# Side-chain replacements in a nanobody against a phage ABA sandwich domain

The target was the phage ABA sandwich domain-containing protein from Desulfovibrionaceae.

Target sequence: MPDAKIEKVEKQLQQVFGDEMPANPTKDISAALQLAECLEAKGFSFAMKDCCPKSLDDSLWRAVFSKDETKFMAEDAQSAVAICVAAVDALSSE

Starting nanobody, numbered sequentially along the chain: DVQLVESGGGLVQPGGSLRLSCAASESISSIKFLAWYRQGPGEQRELVAVILSDGFADYADSVKGRFTISRDNAKNMVYLLMSNLRPEDTAVYYCNRLARGPWGQGTQVTVSS

Co-folded model of the target and the binder:
Amino acid sequence: MPDAKIEKVEKQLQQVFGDEMPANPTKDISAALQLAECLEAKGFSFAMKDCCPKSLDDSLWRAVFSKDETKFMAEDAQSAVAICVAAVDALSSE
Amino acid sequence: DVQLVESGGGLVQPGGSLRLSCAASESISSIKFLAWYRQGPGEQRELVAVILSDGFADYADSVKGRFTISRDNAKNMVYLLMSNLRPEDTAVYYCNRLARGPWGQGTQVTVSS
């Protein structure tokens, strides 16, 4: 069940974006960043942080969408996944 | 709008290296998303590398470990250092804000023996 998180996120993204969903947003950083641009157009602020900047072997990324005083964040070893999870959370809260 | 002008392309042998440059007409320090794209013969333009204002960078799978994107905000420059080049890297390379027009003329990279 290693892909259960990915499958859930992609299903949620499909429900939100429908035909406008970019291909493979959890694997393709360009697609993930297109989602981030969509959220910025809706008034969110987007930020990324490298949580393991001194590690050669470990990778952890934090994606954050903020609107007003509410923040939606997710962390993942893959930057595209972190963006997608945070994006789904931000859009679903509405 | 920021004008972005690509340069540094050329003919190189397989296994070679090139550094592409992108000169911006205005300060890039406030530009959040900067990227290199490429378009091979008869292909769609594809993202090669992206760099954010906070230093986050990522790459297409086909170039990971071989290409490095960087930005120099003081010089208003974006760079793409390409190493271990392969014939399939042959394309016109473009610098742009993430997927935004207008596109410049690009710079041709040709990898051929």
């Amino acid at each position: 069940m290693p892909d259960a998180k990915i499958e859930k996120v992609e299903k949620q993204l499909q429900q939100v974006f429908g035909d406008e969903m970019p291909a493979n947003p959890t694997k393709d950083i360009s697609a993930a960043l297109q989602l981030a641009e969509c959220l910025e157009a809706k008034g969110f602020s987007f930020a990324m942080k490298d949580c393991c900047p001194k590690s050669l072997d470990d990778s952890l990324w934090r994606a954050v969408f903020s609107k007003d005083e509410t923040k939606f964040m997710a962390e993942d070893a893959q930057s595209a996944v972190a963006i997608c999870v945070a994006a789904v959370d931000a859009l679903s809260s509405e | 709008d920021v004008q972005l002008v690509e340069s540094g392309g050329g003919l190189v042998q397989p296994g070679g290296s090139l550094r592409l440059s992108c000169a911006a007409s205005e300060s890039i320090s406030s530009i959040k998303f900067l990227a290199w794209y490429r378009q091979g013969p008869g292909e769609q333009r594809e993202l090669v590398a992206v760099i954010l204002s906070d230093g986050f960078a990522d790459y297409a799978d086909s170039v990971k470990g071989r290409f490095t994107i960087s930005r120099d905000n003081a010089k208003n420059m974006v760079y793409l250092l390409m190493s271990n080049l392969r014939p399939e890297d042959t394309a016109v390379y473009y610098c742009n804000r993430l997927a935004r027009g207008p596109w410049g003329q690009g710079t041709q990279v040709t990898v051929s023996s």

All structures and binding outcomes here were computed rather than measured.

## K32M+F33R+D58I

This variant replaced the binder's K32 and F33 in CDR1 and D58 in CDR2. The parent, meaning the best design so far, was the starting nanobody, which could not be placed reliably on the target, so these residues had no known partners. In the K32M+F33R+D58I variant, the predicted interaction was roughly preserved. Its placement was also uncertain, and the parent stayed.

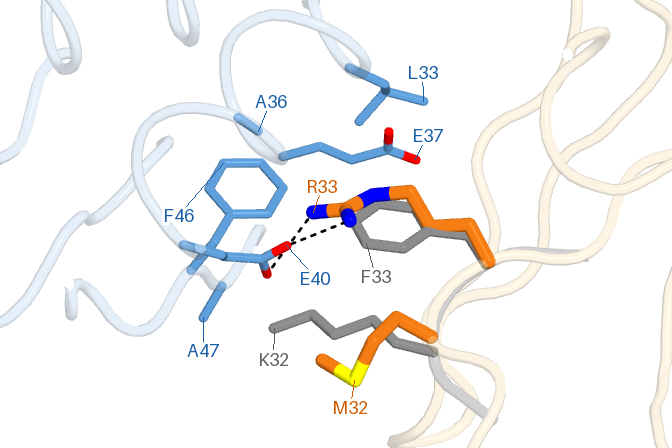
Binder replacements F33R and K32M near target L33, E37, E40 and F46, with old side chains gray, new ones orange and target residues blue. Dashes in these pictures mark polar contacts in a single prediction; a bond that most other predictions lack is treated as absent in the text.

## F56R

The binder's aromatic F56, in CDR2 and without assignable contacts, became a positively charged arginine. According to the prediction, the F56R variant bound worse than the parent. With neither placed dependably, no contact could account for the decline.

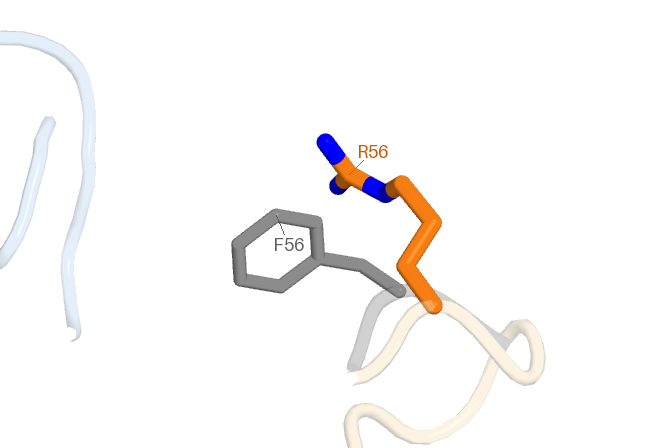
Binder replacement F56R, with the old binder laid onto the new pose and no target residue close enough to draw.

## K32Y

Tyrosine replaced the binder's K32, whose partners were unknown, exchanging a flexible charged chain for a ring. Once K32Y was made, the binder was expected to grip the target more loosely. The model remained too uncertain to show why.

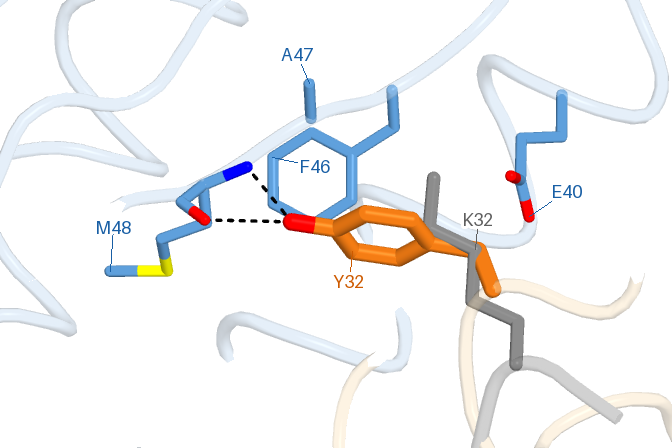
Binder replacement K32Y beside target E40, F46, A47 and M48.

## D54L+D58E

Two CDR2 aspartates of the binder, neither with established contacts, were changed: D54 became hydrophobic, while D58 kept its charge on a longer chain. Computed binding of D54L+D58E was weaker than that of the parent. No trustworthy arrangement emerged, and neither replacement could be blamed individually.

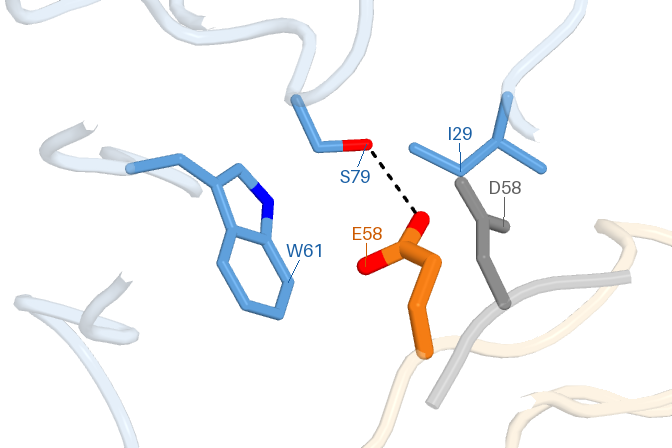
Binder replacement D58E beside target I29, W61 and S79.

## L52Y+D58R

This pair enlarged the binder's L52 and reversed the charge of its D58, both CDR2 residues still lacking defined partners. The predicted verdict on L52Y+D58R was that binding worsened. The complex again stayed unresolved, leaving the cause open.

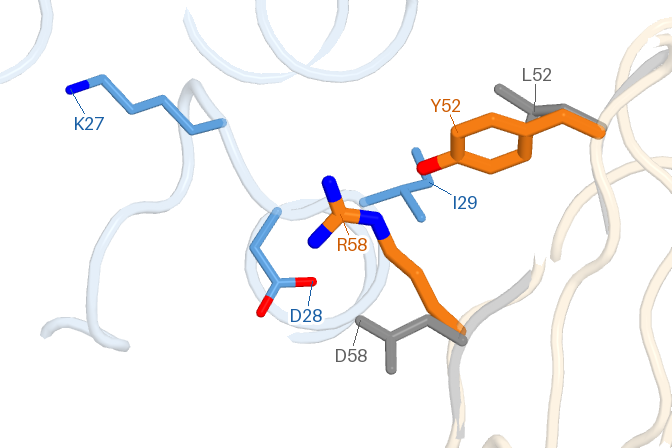
Binder replacements D58R and L52Y near target K27, D28 and I29, with the old binder laid onto the new pose.

## V50Y+L98R

The binder's V50 in CDR2 and L98 in CDR3, aliphatic residues with no assigned contacts, gave way to larger, more polar ones. In the V50Y+L98R variant, the modelled interaction was weakened. There was no reliable interface from which to read a reason.

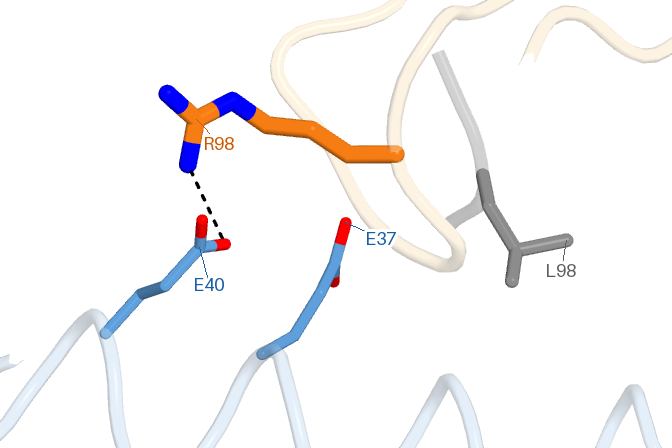
Binder replacement L98R near target E37 and E40, with the old binder laid onto the new pose.

## K32V

The binder's K32, its surroundings still undefined, was shortened to an uncharged, branched valine. The prediction had K32V binding worse than the parent. Its position on the target was doubtful too, and the starting nanobody remained the parent.

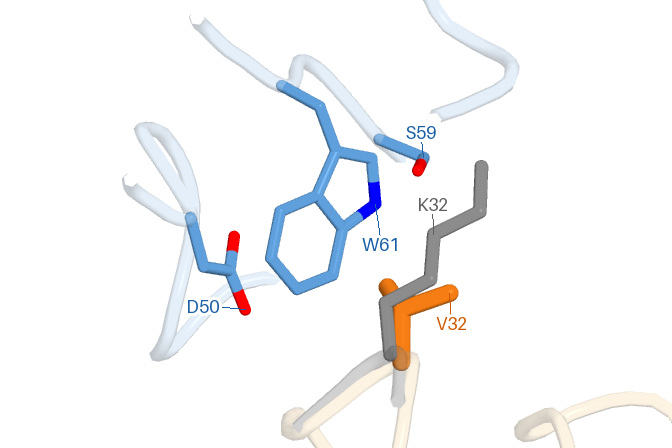
Binder replacement K32V near target D50, S59 and W61.

## Y59F+A99G

These replacements removed a hydroxyl from the binder's Y59 in CDR2 and a methyl from its A99 in CDR3. Neither residue had known partners. With Y59F+A99G, the binder was expected to hold the target more tightly, and this variant became the parent.

The complex could now be modelled with confidence, yet neither F59 nor G99 touched the target consistently. The benefit was therefore probably indirect. Glycine permits backbone angles that alanine disfavors and may have let CDR3 settle, but the two replacements were not tested separately.

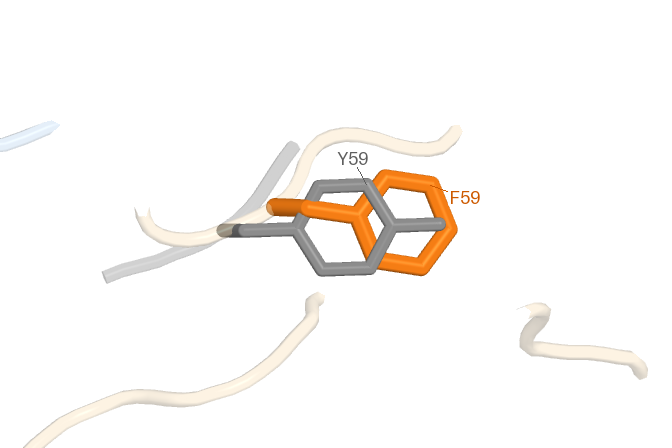
Binder replacement Y59F, with no target residue close enough to draw.

## K32Y+D58R

In the new parent, the binder's K32 lay against target E40 and F46, forming a salt bridge with E40 and a hydrogen bond to the F46 backbone. The binder's D58 hydrogen-bonded to target S79. Predicted binding of K32Y+D58R was far weaker than the parent's.

The variant lost its well-defined placement. Tyrosine cannot form the lysine's salt bridge, and arginine differs from aspartate in both reach and charge. Disturbing both polar attachments together may have been too much for this parent.

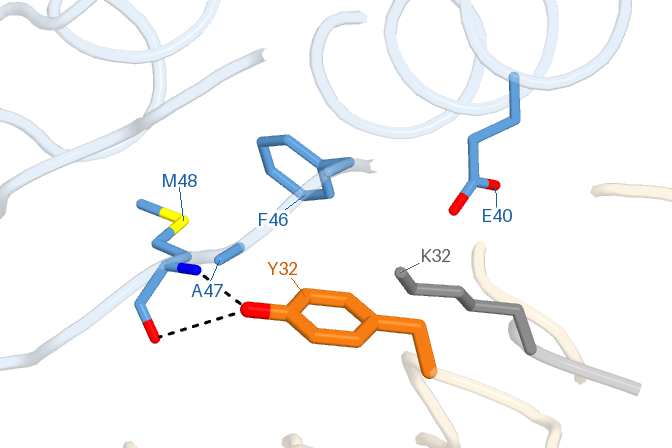
Binder replacement K32Y next to target E40, F46, A47 and M48.

## F33W

The binder's F33 rested on L33 and E37 of a target helix and F46 of a target strand. Tryptophan offered a larger ring. The computed verdict for F33W was a decline in binding. Its placement became unreliable, suggesting that the space between helix and strand suited the smaller ring.

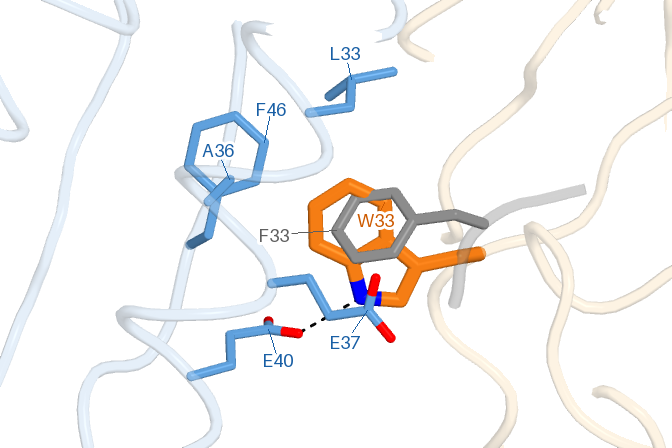
Binder replacement F33W among target L33, A36, E37, E40 and F46.

## L52Q

The binder's L52 packed against target L33 and F46, and glutamine put a polar amide in its place. In the L52Q variant, the predicted interaction was weakened. No dependable complex remained. An amide is costly to bury against hydrocarbon without hydrogen-bond partners, which plausibly explained the loss.

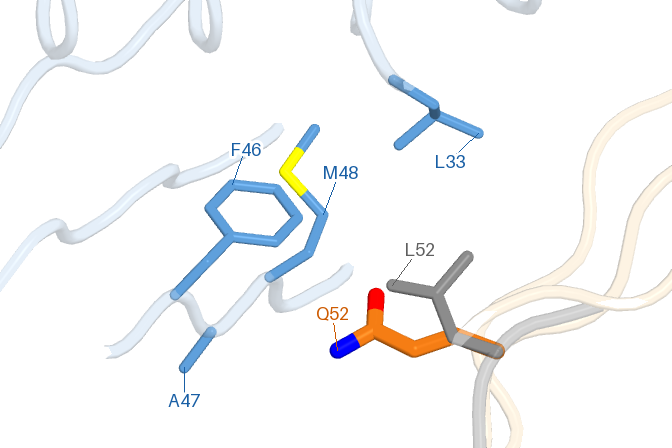
Binder replacement L52Q beside target L33, F46, A47 and M48.

## I31S+D58Y+L98V

In the binder, I31 of CDR1 had no consistent target contact, D58 hydrogen-bonded to target S79, and L98 only grazed target S30, L33 and Q34. According to the prediction, I31S+D58Y+L98V bound far better than the parent, and all three replacements were carried forward.

The binder's Y58 now packed against target I29, M48 and W61, a hydrophobic patch well suited to an aromatic ring. Its V98 nestled against target S30, L33 and Q34, with a backbone hydrogen bond to Q34, while its S31 brushed target E37 and E40.

Other binder residues adjusted. F33 gained packing on target E40 and a backbone hydrogen bond to target E37, and L52 reached target M48. The binder's K32 lost its links to target E40 and F46. Broader packing apparently outweighed the lost polar bonds, although no single replacement could be credited.

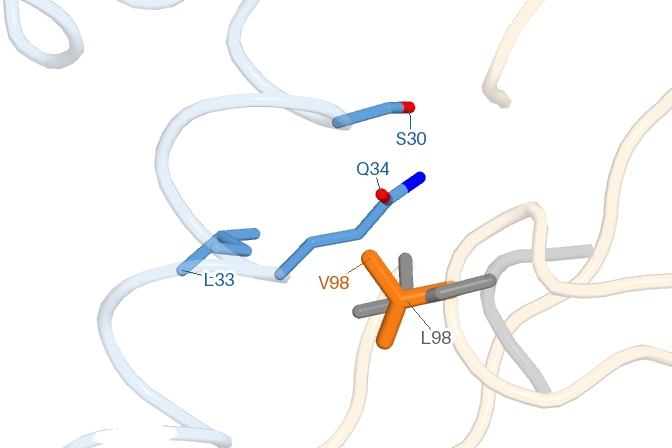
Binder replacement L98V beside target S30, L33 and Q34.

## F33N+L52Q+S53A

The binder's F33 now contacted target L33, A36, E37, E40 and F46. In CDR2, its L52 lay on target F46 and M48, and its S53 hydrogen-bonded to target E40. Once F33N+L52Q+S53A was made, the expected grip was far looser.

The variant could not be positioned with confidence. Two hydrophobic side chains had become amides and a hydrogen-bonding hydroxyl was gone. L52Q alone had been unfavorable in an earlier parent and probably contributed here, but the shares could not be separated.

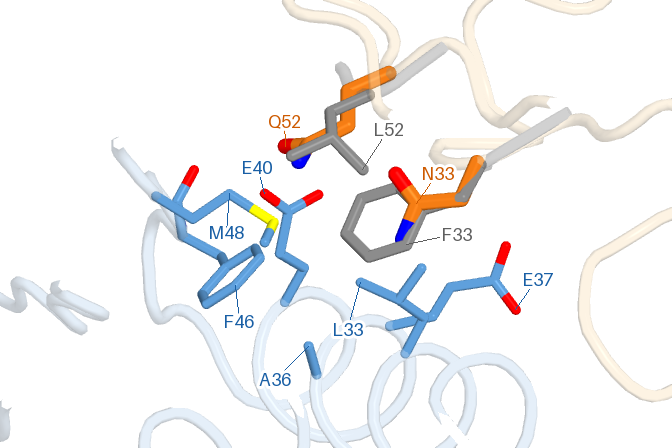
Binder replacements F33N and L52Q near target L33, E37, F46 and M48, with the variant laid onto the earlier design's pose.

## G99V

The binder's G99 made only a glancing contact with target Q34. Valine added a branched side chain at this CDR3 position. Modelled binding of G99V was far weaker than that of the parent.

V99 merely skimmed target S30 and Q34. The binder's K32 regained its salt bridge with target E40, and its Y58 reached target S79. However, the binder's F33 lost its packing on target A36 and E40 and its backbone bond to target E37. Valine may have restricted the loop and shifted the binder, consistent with the earlier gain when glycine arrived alongside Y59F.

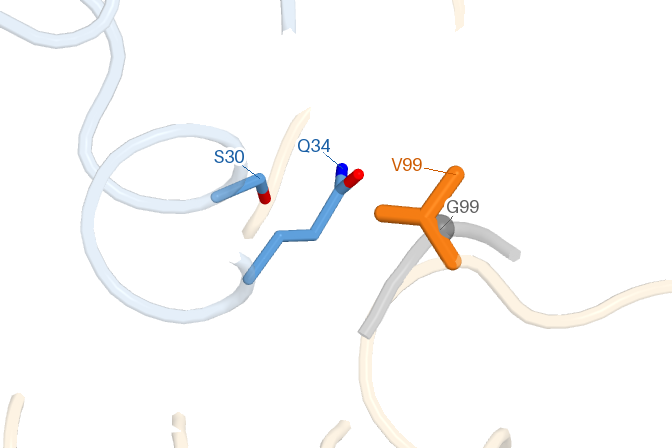
Binder replacement G99V beside target S30 and Q34.

## F56W

The binder's F56 lay across target M48, K49 and W61 before being enlarged to tryptophan. The predicted verdict on F56W was a large loss of binding. W56 kept no consistent contact with the target, and the binder's L52 also left target M48. The larger ring probably could not occupy the same site, so added hydrophobic area yielded less packing.

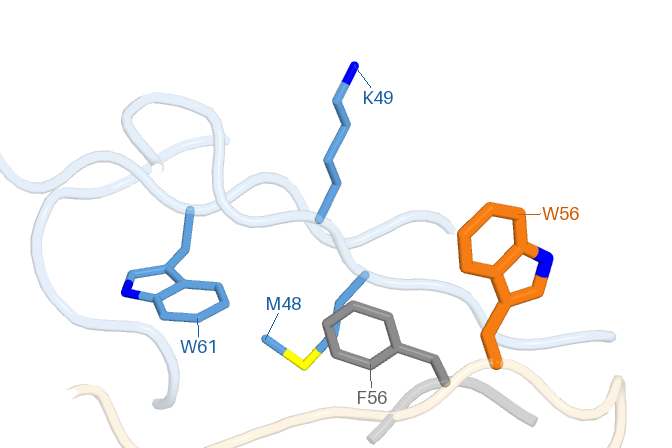
Binder replacement F56W near target M48, K49 and W61.

## S31Y+F33W

Both replacements enlarged CDR1 of the binder, where S31 lightly touched target E37 and E40, and F33 sat between the target's helix and F46. In the S31Y+F33W variant, the computed interaction was greatly weakened.

Y31 found no lasting partner. W33 retained target A36, E37, E40 and F46, but lacked the contact with L33 and the backbone bond to E37. The binder's L52 lost target M48, and its S53 lost the hydrogen bond to target E40, although its K32 formed a salt bridge there. As with F33W alone, excess bulk was a likely cause, though S31Y may have added to it.

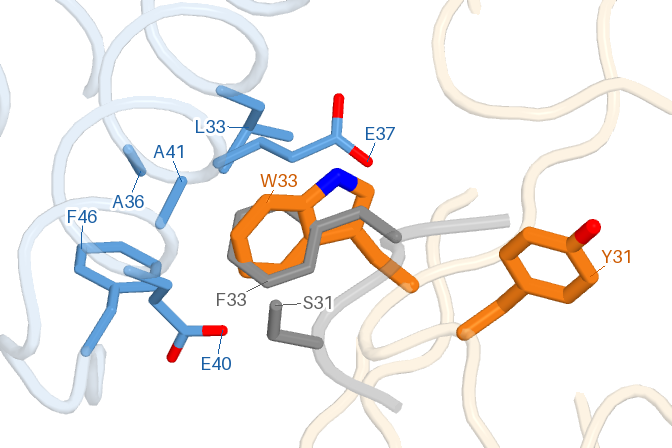
Binder replacements F33W and S31Y near target L33, A36, E37, E40 and F46.

## K32Y

In this parent, the binder's K32 only brushed target E37, and it was exchanged for tyrosine. According to the prediction, K32Y bound better than the parent, and it was carried forward.

Y32 also touched target E37 only lightly, while the binder's R97 gained packing on that glutamate. The binder's F56 lost target K49, and its V98 and R100 lost hydrogen bonds to target Q34. These contacts did not clearly explain the gain.

The same replacement had been unfavorable in the starting nanobody and, with D58R, in a parent that used the lysine's salt bridge. Here that bridge was already absent, so removing the lysine may have cost little. A replacement's effect evidently depended on the surrounding design.

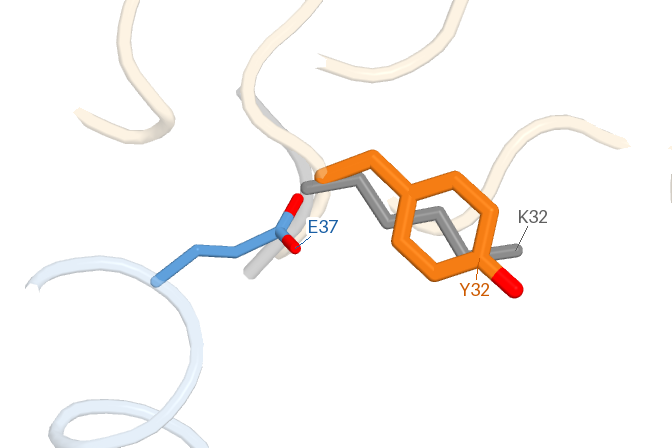
Binder replacement K32Y beside target E37.

## R97I

The binder's R97 in CDR3 lay against target E37 and formed a salt bridge with it. Isoleucine offered a shorter, uncharged side chain. With R97I, the binder was expected to grip the target far more loosely, and the parent stayed. I97 scarcely reached target E37, suggesting that this acidic site needed arginine's charge, its length or both.

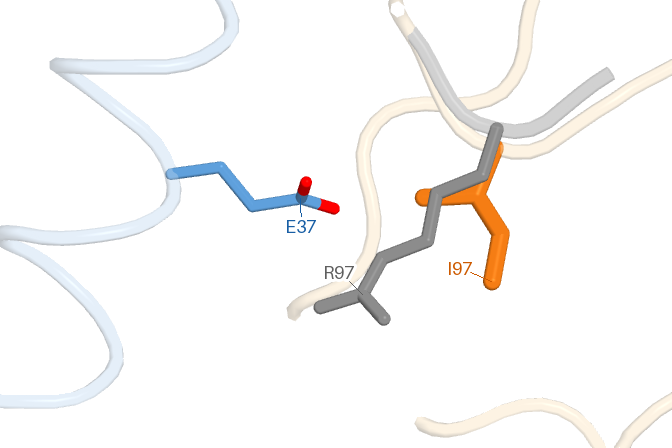
Binder replacement R97I beside target E37.

## The final design and the target's preferences

The best design carried I31S+K32Y+D58Y+Y59F+L98V+A99G. It had a confidently modelled interface and was predicted to bind far better than the starting nanobody.

Final sequence: DVQLVESGGGLVQPGGSLRLSCAASESISSSYFLAWYRQGPGEQRELVAVILSDGFAYFADSVKGRFTISRDNAKNMVYLLMSNLRPEDTAVYYCNRVGRGPWGQGTQVTVSS

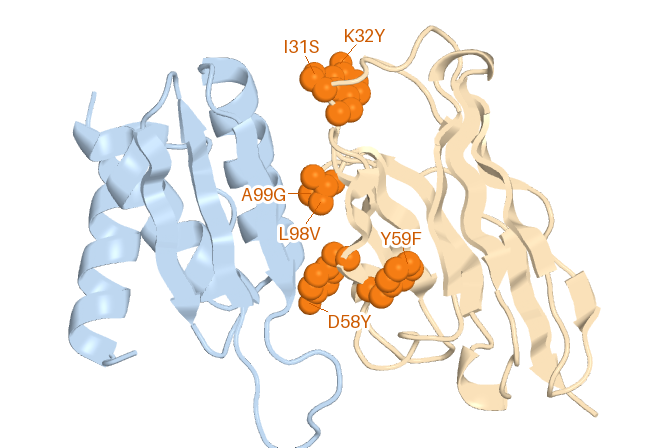
The whole final complex, with the target pale blue, the binder pale orange and side chains that differ from the start as orange spheres.

The predictions favored closely fitted hydrophobic side chains across the target's helix and strands. On the binder, these were F33 against target L33, A36, E37, E40 and F46; L52 against target F46 and M48; F56 against target M48; and Y58 against target I29, M48 and W61. The binder's V50 covered target L33, and its compact V98 fitted against target S30, L33 and Q34.

Around this packing, the models favored partners for the target's acidic residues. The binder's R97 and R100 formed salt bridges with target E37, and its S53 hydrogen-bonded to target E40. The binder's framework contributed a salt bridge from K64 to target D50 and a hydrogen bond from Y37 to target S30. Of these polar residues, only R97 was tested alone.

The predictions disfavored tryptophan at binder positions 33 and 56, a polar amide at 52, a branched side chain in place of G99, and loss of the arginine at 97. They favored tyrosine at binder position 32 only once the rest of the interface was in place.